Point mutants of a minibinder against Bacillota SigW

Target, the ECF RNA polymerase sigma factor SigW: MFIYLNMIESEEDKSKFEQIYNTHKQTMFYVANRIIKDQYLAEDIVHQAFLKIIDNLNKINEINCHKTRSFIVIIVQNLSIDFYRKRKREDNISFNEVEFYVEDIKNNEGFMMNEIEEAILKLPINYLTVLKLKFSHGYSYSEIAEILDISEANVRQRISRGKKMLQQIIVREESLTYE

Starting binder, 74 residues: NRRPLTPEERREIIESILGQYPPDSEEAREMIAHMRGVLENLSDDNLRILYRISQKGKPSLSMMYFFVTFLADQ

In silico complex, binder last:
């Protein structure tokens, strides 16, 4: 923790970061380790996630709420998936194996998943992530680009494609309602 | 092909959707209040979609919030 506090100028922001660290560090490690399955690499991923959190401290108002937990989990998941895909491309392992690690989100809110909710959780993670940041958390395109360290043009493209895929899932649900 | 919803039908659908979620925290109350405002201005077709989603199984509050905000942007 001390190394992070040296990166932060404001005493208010140092206090905010300390609270985030103590509240979420274990959850972040758990999420990373489930994807990467290597506790030393998971620690490095958690470190990189904290660096992104420092860059985005102004977007975190409450430390222990659903919005903040979702934001932190998304950062850790994306970093973990990027590293896992790099390893798996070298080991020739498919991206679909990574999609199963998103199941933690599926199980947190309840047991009774509807068909549409299940279909949405099977979306490629890069589309699901931008859709959640946009529609669950209300971030702008530029804010999402900063969070994910990608261009705003890339964010716009991912949101456009993700919306189209989600709309097709919803339309399919209507057509499956036969009478 | 679909007839317009009456104001009473819209109200009944909105209360059916939102009534599934207990307002048991400040965050839950804020999310429910936001969704109510959005649902009241949603198109009949999109409101019907949300109603069917709610009837096929109860999505989590965060997932319903996602659906509501997504359909409002369409």
């Amino acid at each position: 923790m001390f190394i992070y506090l040296n990166m932060i100028e404001s005493e208010e922001d140092k206090s905010k970061f300390e609270q985030i660290y103590n509240t979420h560090k274990q959850t972040m490690f758990y999420v990373a380790n489930r994807i990467i399955k290597d506790q030393y690499l998971a620690e490095d991923i958690v470190h990189q996630a904290f660096l992104k959190i420092i860059d985005n401290l102004n977007k975190i108002n409450e430390i222990n709420c659903h919005k903040t937990r979702s934001f932190i989990v998304i950062i850790v998941q994306n970093l973990s998936i990027d590293f896992y895909r790099k390893r798996k491309r070298e080991d020739n392992i498919s991206f679909n194996e990574v999609e199963f690690y998103v199941e933690d989100i599926k199980n947190n809110e309840g047991f009774m998943m509807n068909e549409i909710e299940e279909a949405i959780l099977k979306l490629p993670i890069n589309y699901l992530t931008v859709l959640k940041l946009k529609f669950s958390h209300g971030y702008s395109y530029s804010e999402i680009a900063e969070i994910l360290d990608i261009s705003e043009a890339n964010v716009r493209q991912r949101i456009s494609r993700g919306k189209k895929m989600l709309q097709q899932i919803i339309v399919r649900e209507e057509s499956l309602t036969y009478e | 092909n679909r007839r317009p919803l009456t104001p009473e039908e819209r109200r009944e659908i909105i209360e059916s959707i939102l009534g599934q979620y207990p307002p048991d925290s400040e965050e839950a109350r804020e999310m429910i209040a936001h969704m109510r405002g959005v649902l009241e201005n949603l198109s009949d077709d999109n409101l019907r979609i949300l109603y069917r989603i709610s009837q096929k199984g109860k999505p989590s509050l965060s997932m319903m919030y996602f659906f509501v905000t997504f359909l409002a942007d369409q």

The site on SigW was mostly helical. Its nonpolar part comprised Ile116, Ile120, Leu121, Leu131, Phe135, Leu166 and Ile170, interspersed with charged residues such as Glu117, Lys163 and Glu173. The starting binder laid helix 4 along this surface, while helix 3 reached target Asn114, Ile116 and the stretch from Ile170 to Thr177. Binder helix 2 met a further target patch at Cys65, His66 and Lys67.

All structures and binding outcomes here were computed, and none was measured. Each mutant was built on the best design so far, called the reference, and compared with it.

Mutant 1. The K56L mutant was predicted to bind SigW less avidly than the reference. Binder Lys56, in helix 3, had formed a salt bridge with target Glu173 and a hydrogen bond to Thr177. Leucine could make neither and settled against target Asn114 and Ile116 instead. Farther off, binder Glu27 lost its hydrogen bond to the backbone of target Lys67. The new packing apparently did not repay the lost polar interactions, and Lys56 was retained.

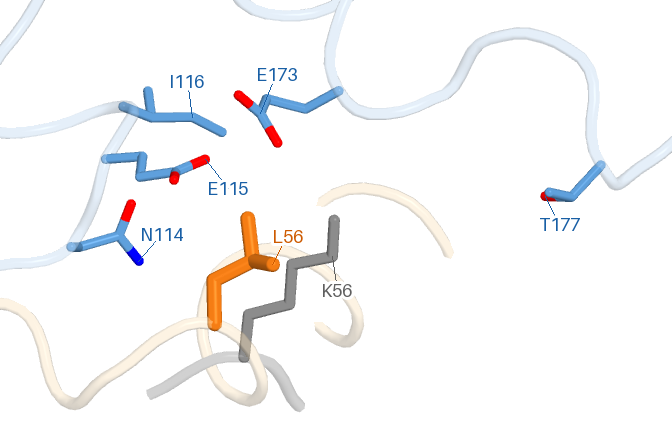
K56L near target Asn114, Ile116, Glu173 and Thr177, with the old side chain in gray, the new one in orange and target residues in blue. In every panel, a dashed line is a polar contact in that particular model; only those that persist from model to model count as bonds in the text.

Mutant 2. When S62E and D73G were put into the binder, predicted affinity rose. Both positions lay in helix 4. Binder Glu62 rested against target His66, as the serine had, but offered the imidazole a longer, acidic partner. Gly73 gave up the aspartate's salt bridge with target Lys163 and most of its contact with Phe135. Meanwhile target Gln167 gained packing from binder Phe70 and a hydrogen bond from binder Gln74. Either a better match to the histidine or a more pliable helix end could have helped, but the effects were not separated. Both mutations entered the reference.

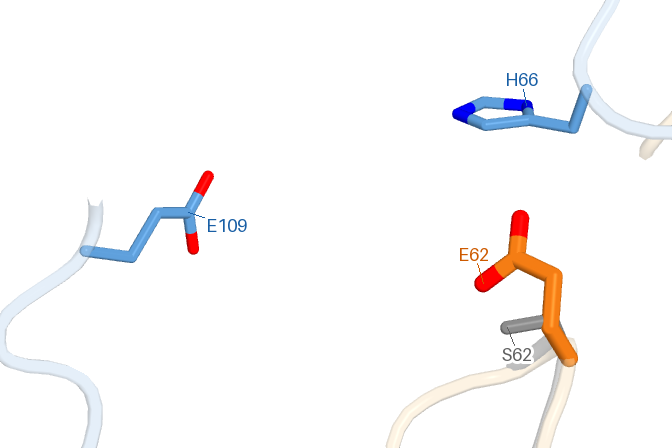
S62E with target His66 and Glu109.

Mutant 3. G37A with E62D weakened modelled binding. Binder position 37, in helix 2, made no lasting contact with SigW as either residue. Binder Asp62, one methylene shorter than glutamate, left target His66 and only grazed Ser136. Binder Glu27 also lost its hold on target Cys65 and His66 and moved against Arg69. Insufficient reach at position 62 was a plausible cause, although an effect of the alanine on helix 2 could not be excluded. Neither mutation was kept.

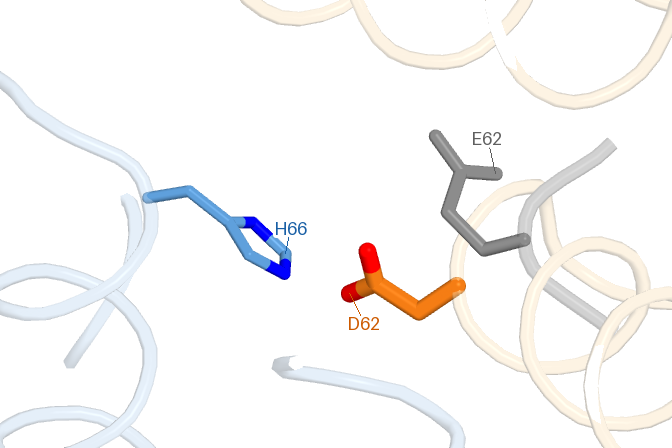
E62D beside target His66.

Mutant 4. Assessed T69N; the binder outperformed the reference in the prediction. Like the threonine before it, Asn69 in helix 4 lay against target Phe135 and hydrogen-bonded to its backbone. The amide may have made that bond with better geometry, or the helix may have benefited from losing a β-branched residue, but the contacts themselves did not explain the gain. T69N was carried forward.

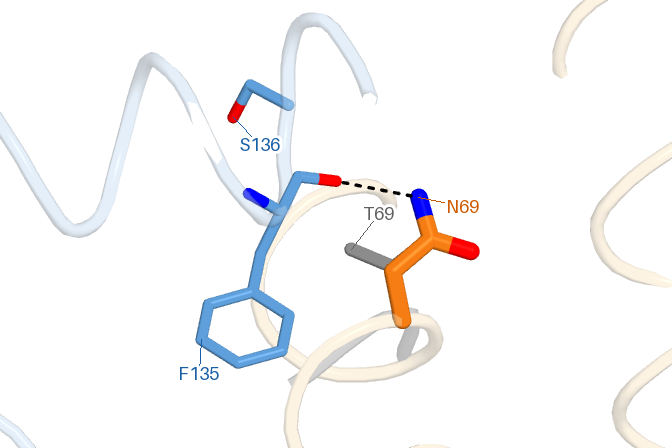
T69N with target Phe135 and Ser136.

Mutant 5. The Y65N mutant was expected to bind far less avidly than the reference. Binder Tyr65, in helix 4, had leaned on target Ser136, whereas the much smaller asparagine scarcely reached Ser136 or Phe135. The binder changed position, and its Glu27 lost contact with target Cys65 and His66. This suggested that the bulky ring helped set how the whole binder sat on the site. Tyr65 stayed.

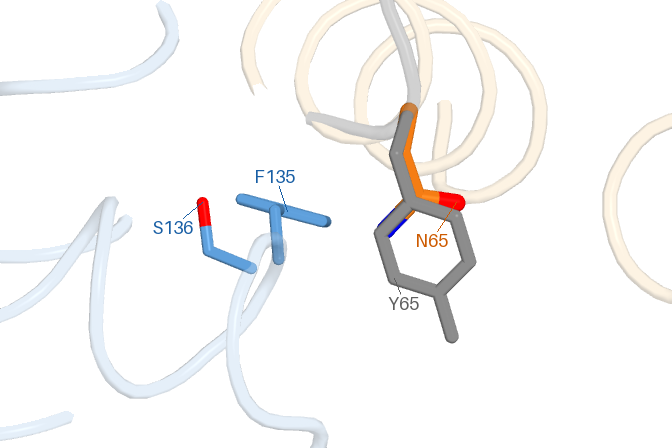
Y65N near target Phe135 and Ser136, with the old binder superimposed on the new pose.

Mutant 6. With F67L in the binder, computed affinity for SigW rose. Phe67, in helix 4, had touched both target Ile116 and Ile120, and Leu67 kept only Ile120. The lost contact did not itself account for an improvement. Possibly a smaller, still hydrophobic side chain fitted the branched isoleucines more comfortably than a rigid ring. This mutant became the reference.

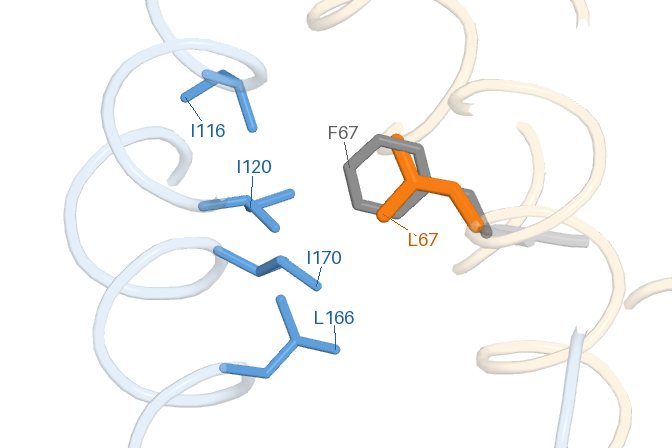
F67L among target Ile116, Ile120, Leu166 and Ile170.

Mutant 7. E27G weakened predicted binding. Binder Glu27, in helix 2, had nestled against target Cys65 and His66 and hydrogen-bonded to the backbone of His66 and Lys67, a role suited to a carboxylate, which readily accepts bonds from backbone amides. Glycine maintained none of this. The pose moved, and binder Glu62 also came away from target His66. Glu27 appeared to tether this side of the interface, and it was retained.

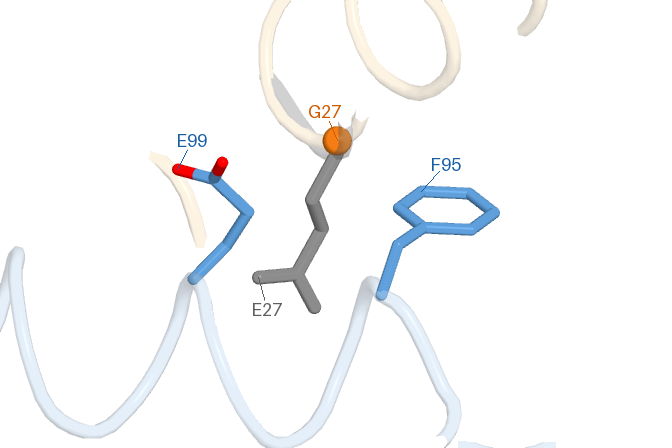
E27G with target Phe95 and Glu99, the old binder overlaid on the new pose.

Mutant 8. Assessed M63F; the modelled binder underperformed the reference. Met63, in helix 4, had fitted against target Glu117, Ile120 and Leu121. Phenylalanine exchanged Leu121 for Ile116, and binder Leu67 lost its contact with target Ile120. Both side chains were hydrophobic, so shape was the likelier issue: methionine could bend to follow the surface, while the ring may have crowded its neighbour one turn along the helix. The mutation was dropped.

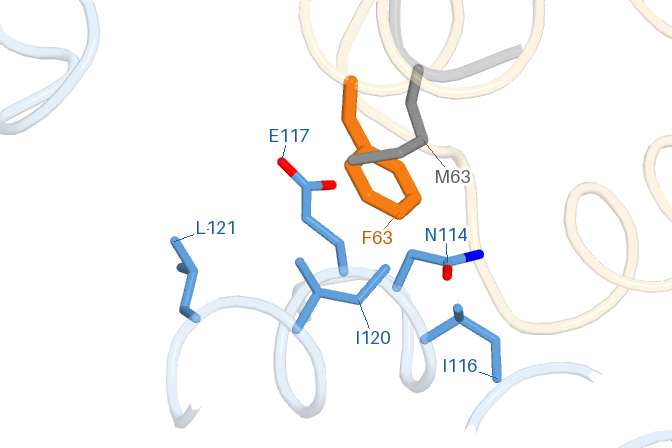
M63F with target Ile116, Glu117, Ile120 and Leu121.

Mutant 9. The double mutant E62V and F70Q was predicted to bind far less avidly than the reference. Binder Glu62 had touched and hydrogen-bonded to target His66. Binder Phe70, later in helix 4, had sat among target Phe135, Lys163, Leu166, Gln167 and Ile170. The mutant could not be placed reliably, so its contacts were unknown. Valine lacked a hydrogen-bonding side chain, and glutamine put a polar amide where a ring had covered largely nonpolar surface. Either or both could have caused the loss, and neither was kept.

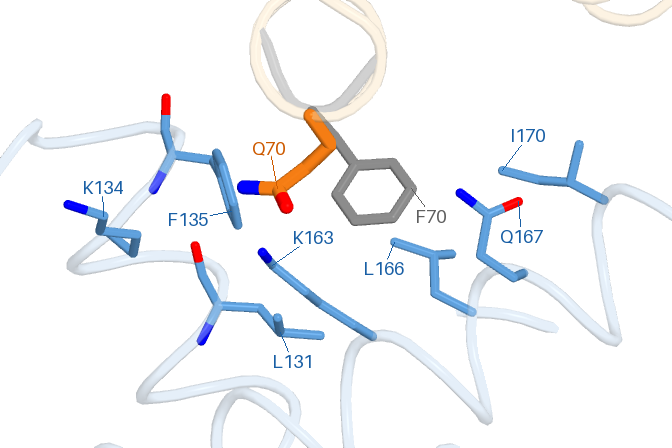
F70Q overlaid on the earlier pose, among target Phe135, Lys163, Leu166, Gln167 and Ile170.

Mutant 10. When E27W and R52H were introduced, predicted affinity fell sharply. Binder Trp27 lay against target Arg69, abandoning the glutamate's contacts with Cys65, His66 and Lys67. The binder shifted, and its Glu62 parted from target His66. In helix 3, His52 touched target Thr177 just as the arginine had. The resemblance to E27G pointed to the missing carboxylate, although the larger penalty could have reflected the bulky indole or the change at position 52. The reference stood.

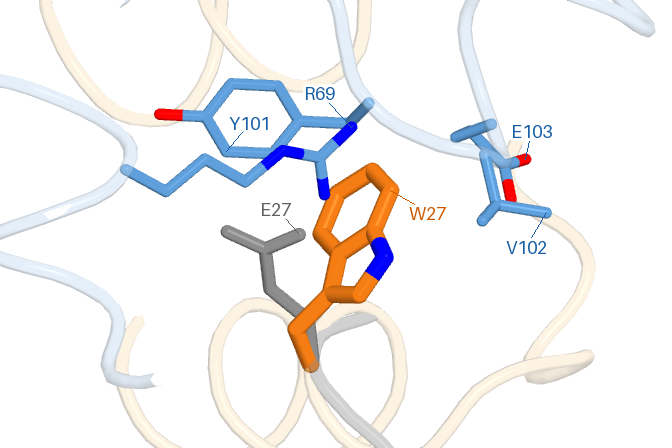
E27W with target Arg69, Tyr101, Val102 and Glu103, the old binder superimposed on the new pose.

Mutant 11. F66W greatly weakened computed binding. Binder Phe66, in helix 4, had been lodged among target Leu131, Lys132, Phe135 and Leu166. With tryptophan, no trustworthy arrangement of the complex emerged. Because aromatic character was preserved, the likeliest reading was that this pocket suited a single ring and had little room for the larger indole. Phe66 was retained.

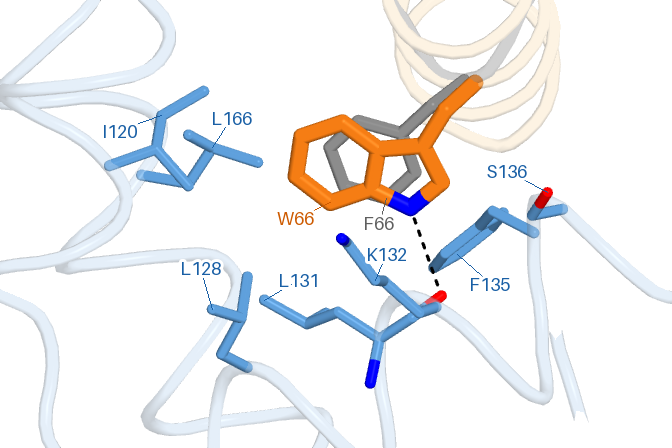
F66W with target Leu131, Lys132, Phe135 and Leu166.

Mutant 12. Assessed S60L; the binder was predicted to fall far short of the reference. Ser60, in the loop before helix 4, had hydrogen-bonded to target Glu117 through both its backbone and its hydroxyl. Leucine kept only the backbone bond and picked up target Arg34, Ile35 and Lys37, outside the original site. Binder Glu27 lost target Cys65 and His66. The added packing seemed a poor trade for these interactions, and Ser60 stayed.

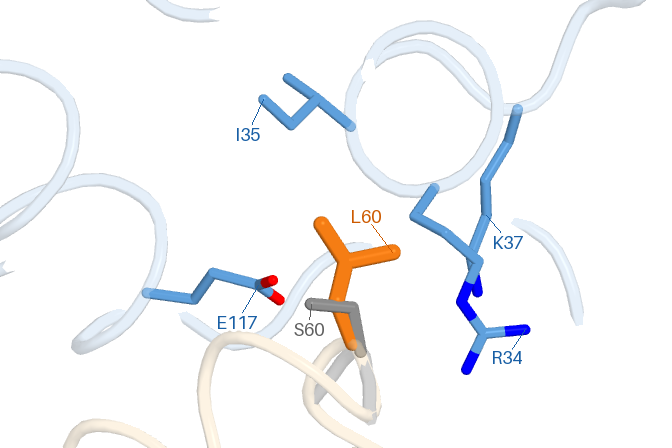
S60L near target Arg34, Ile35, Lys37 and Glu117, with the old binder overlaid on the new pose.

Mutant 13. The R2L mutant was expected to bind about as well as the reference. Arg2, in the binder's N-terminal loop, had paired with target Glu174 in the starting design, but had no persistent partner in the reference. Leucine found none either. Binder Arg52 moved from target Thr177 to Glu174 without evident cost. The terminus appeared to contribute little, and the mutation was not adopted.

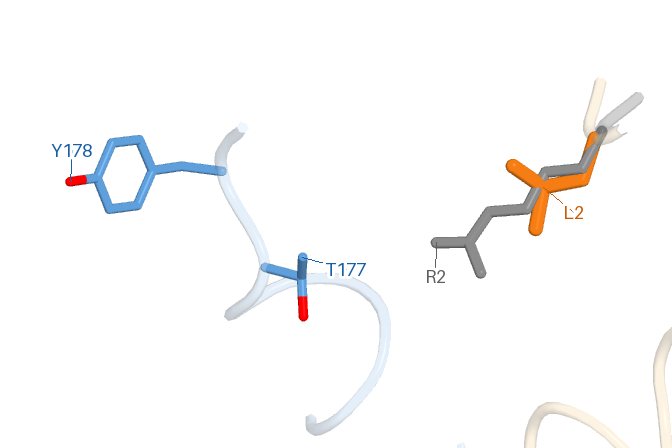
R2L with target Thr177 and Tyr178.

Mutant 14. When L71M was put into the binder, predicted affinity held about level. Leucine and methionine at this helix 4 position both only brushed target Ile170, so the swap probably changed little buried surface. Binder Glu27 gained a hydrogen bond to target His66, with no clear benefit. The reference kept Leu71.

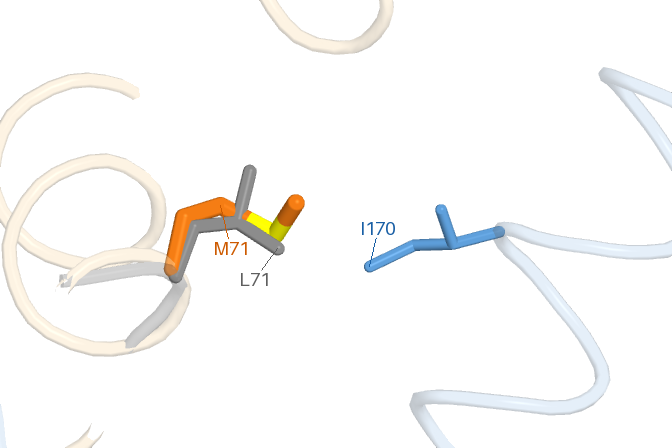
L71M beside target Ile170.

Mutant 15. E26S left modelled binding essentially unchanged. Binder Glu26, in helix 2, had lain close to the like charge of the target's own Glu62. Serine removed that pairing and made only glancing contact. Any repulsion was presumably weak, perhaps because water screened it or the target loop could give way. Glu26 was retained.

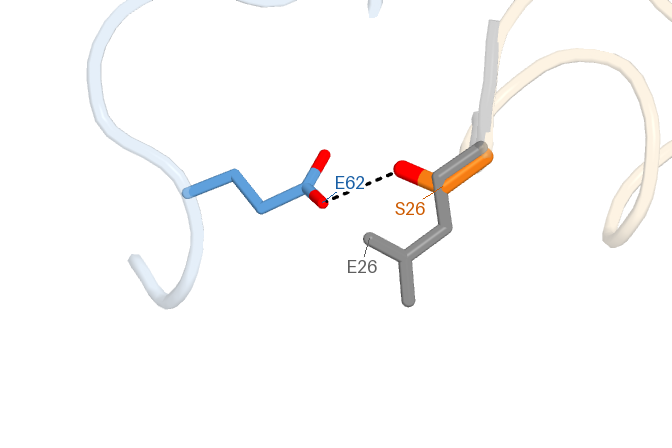
E26S beside target Glu62.

The best design overall was mutant 6, which carried S62E, F67L, T69N and D73G. It was predicted to bind far better than the starting binder, with a confidently modelled interface.

Final binder: NRRPLTPEERREIIESILGQYPPDSEEAREMIAHMRGVLENLSDDNLRILYRISQKGKPSLEMMYFLVNFLAGQ

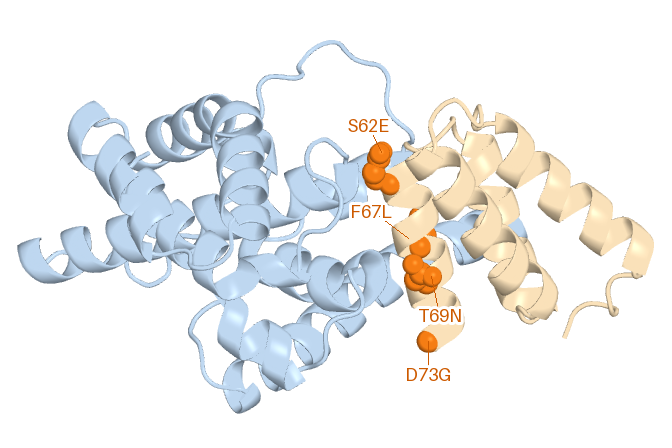
The final complex, with SigW in pale blue, the binder in pale orange and the side chains that differ from the start as orange spheres.

The predictions favored a binder whose helix 4 matched the nonpolar surface of SigW in both size and shape. That meant Phe66 and probably Phe70 against target Phe135 and Leu166, a bulky Tyr65 on target Ser136, and flexible Met63 and compact Leu67 beside target Ile120. Asparagine was preferred to threonine at binder position 69, next to the backbone of target Phe135. Binder Glu62, facing target His66, and Gly73 were favored as a pair, with their separate contributions unresolved.

Around that core, the predictions favored polar anchors on the binder: a carboxylate at 27 for the backbone of target His66 and Lys67, a small hydroxyl at 60 for target Glu117, and a positive charge at 56 for target Glu173. The changes to avoid were replacing these anchors with nonpolar residues, shrinking Tyr65 to asparagine, enlarging Phe66, and placing phenylalanine at 63 or 67. Binder positions 2, 26 and 71 tolerated the substitutions tried, with little predicted effect either way.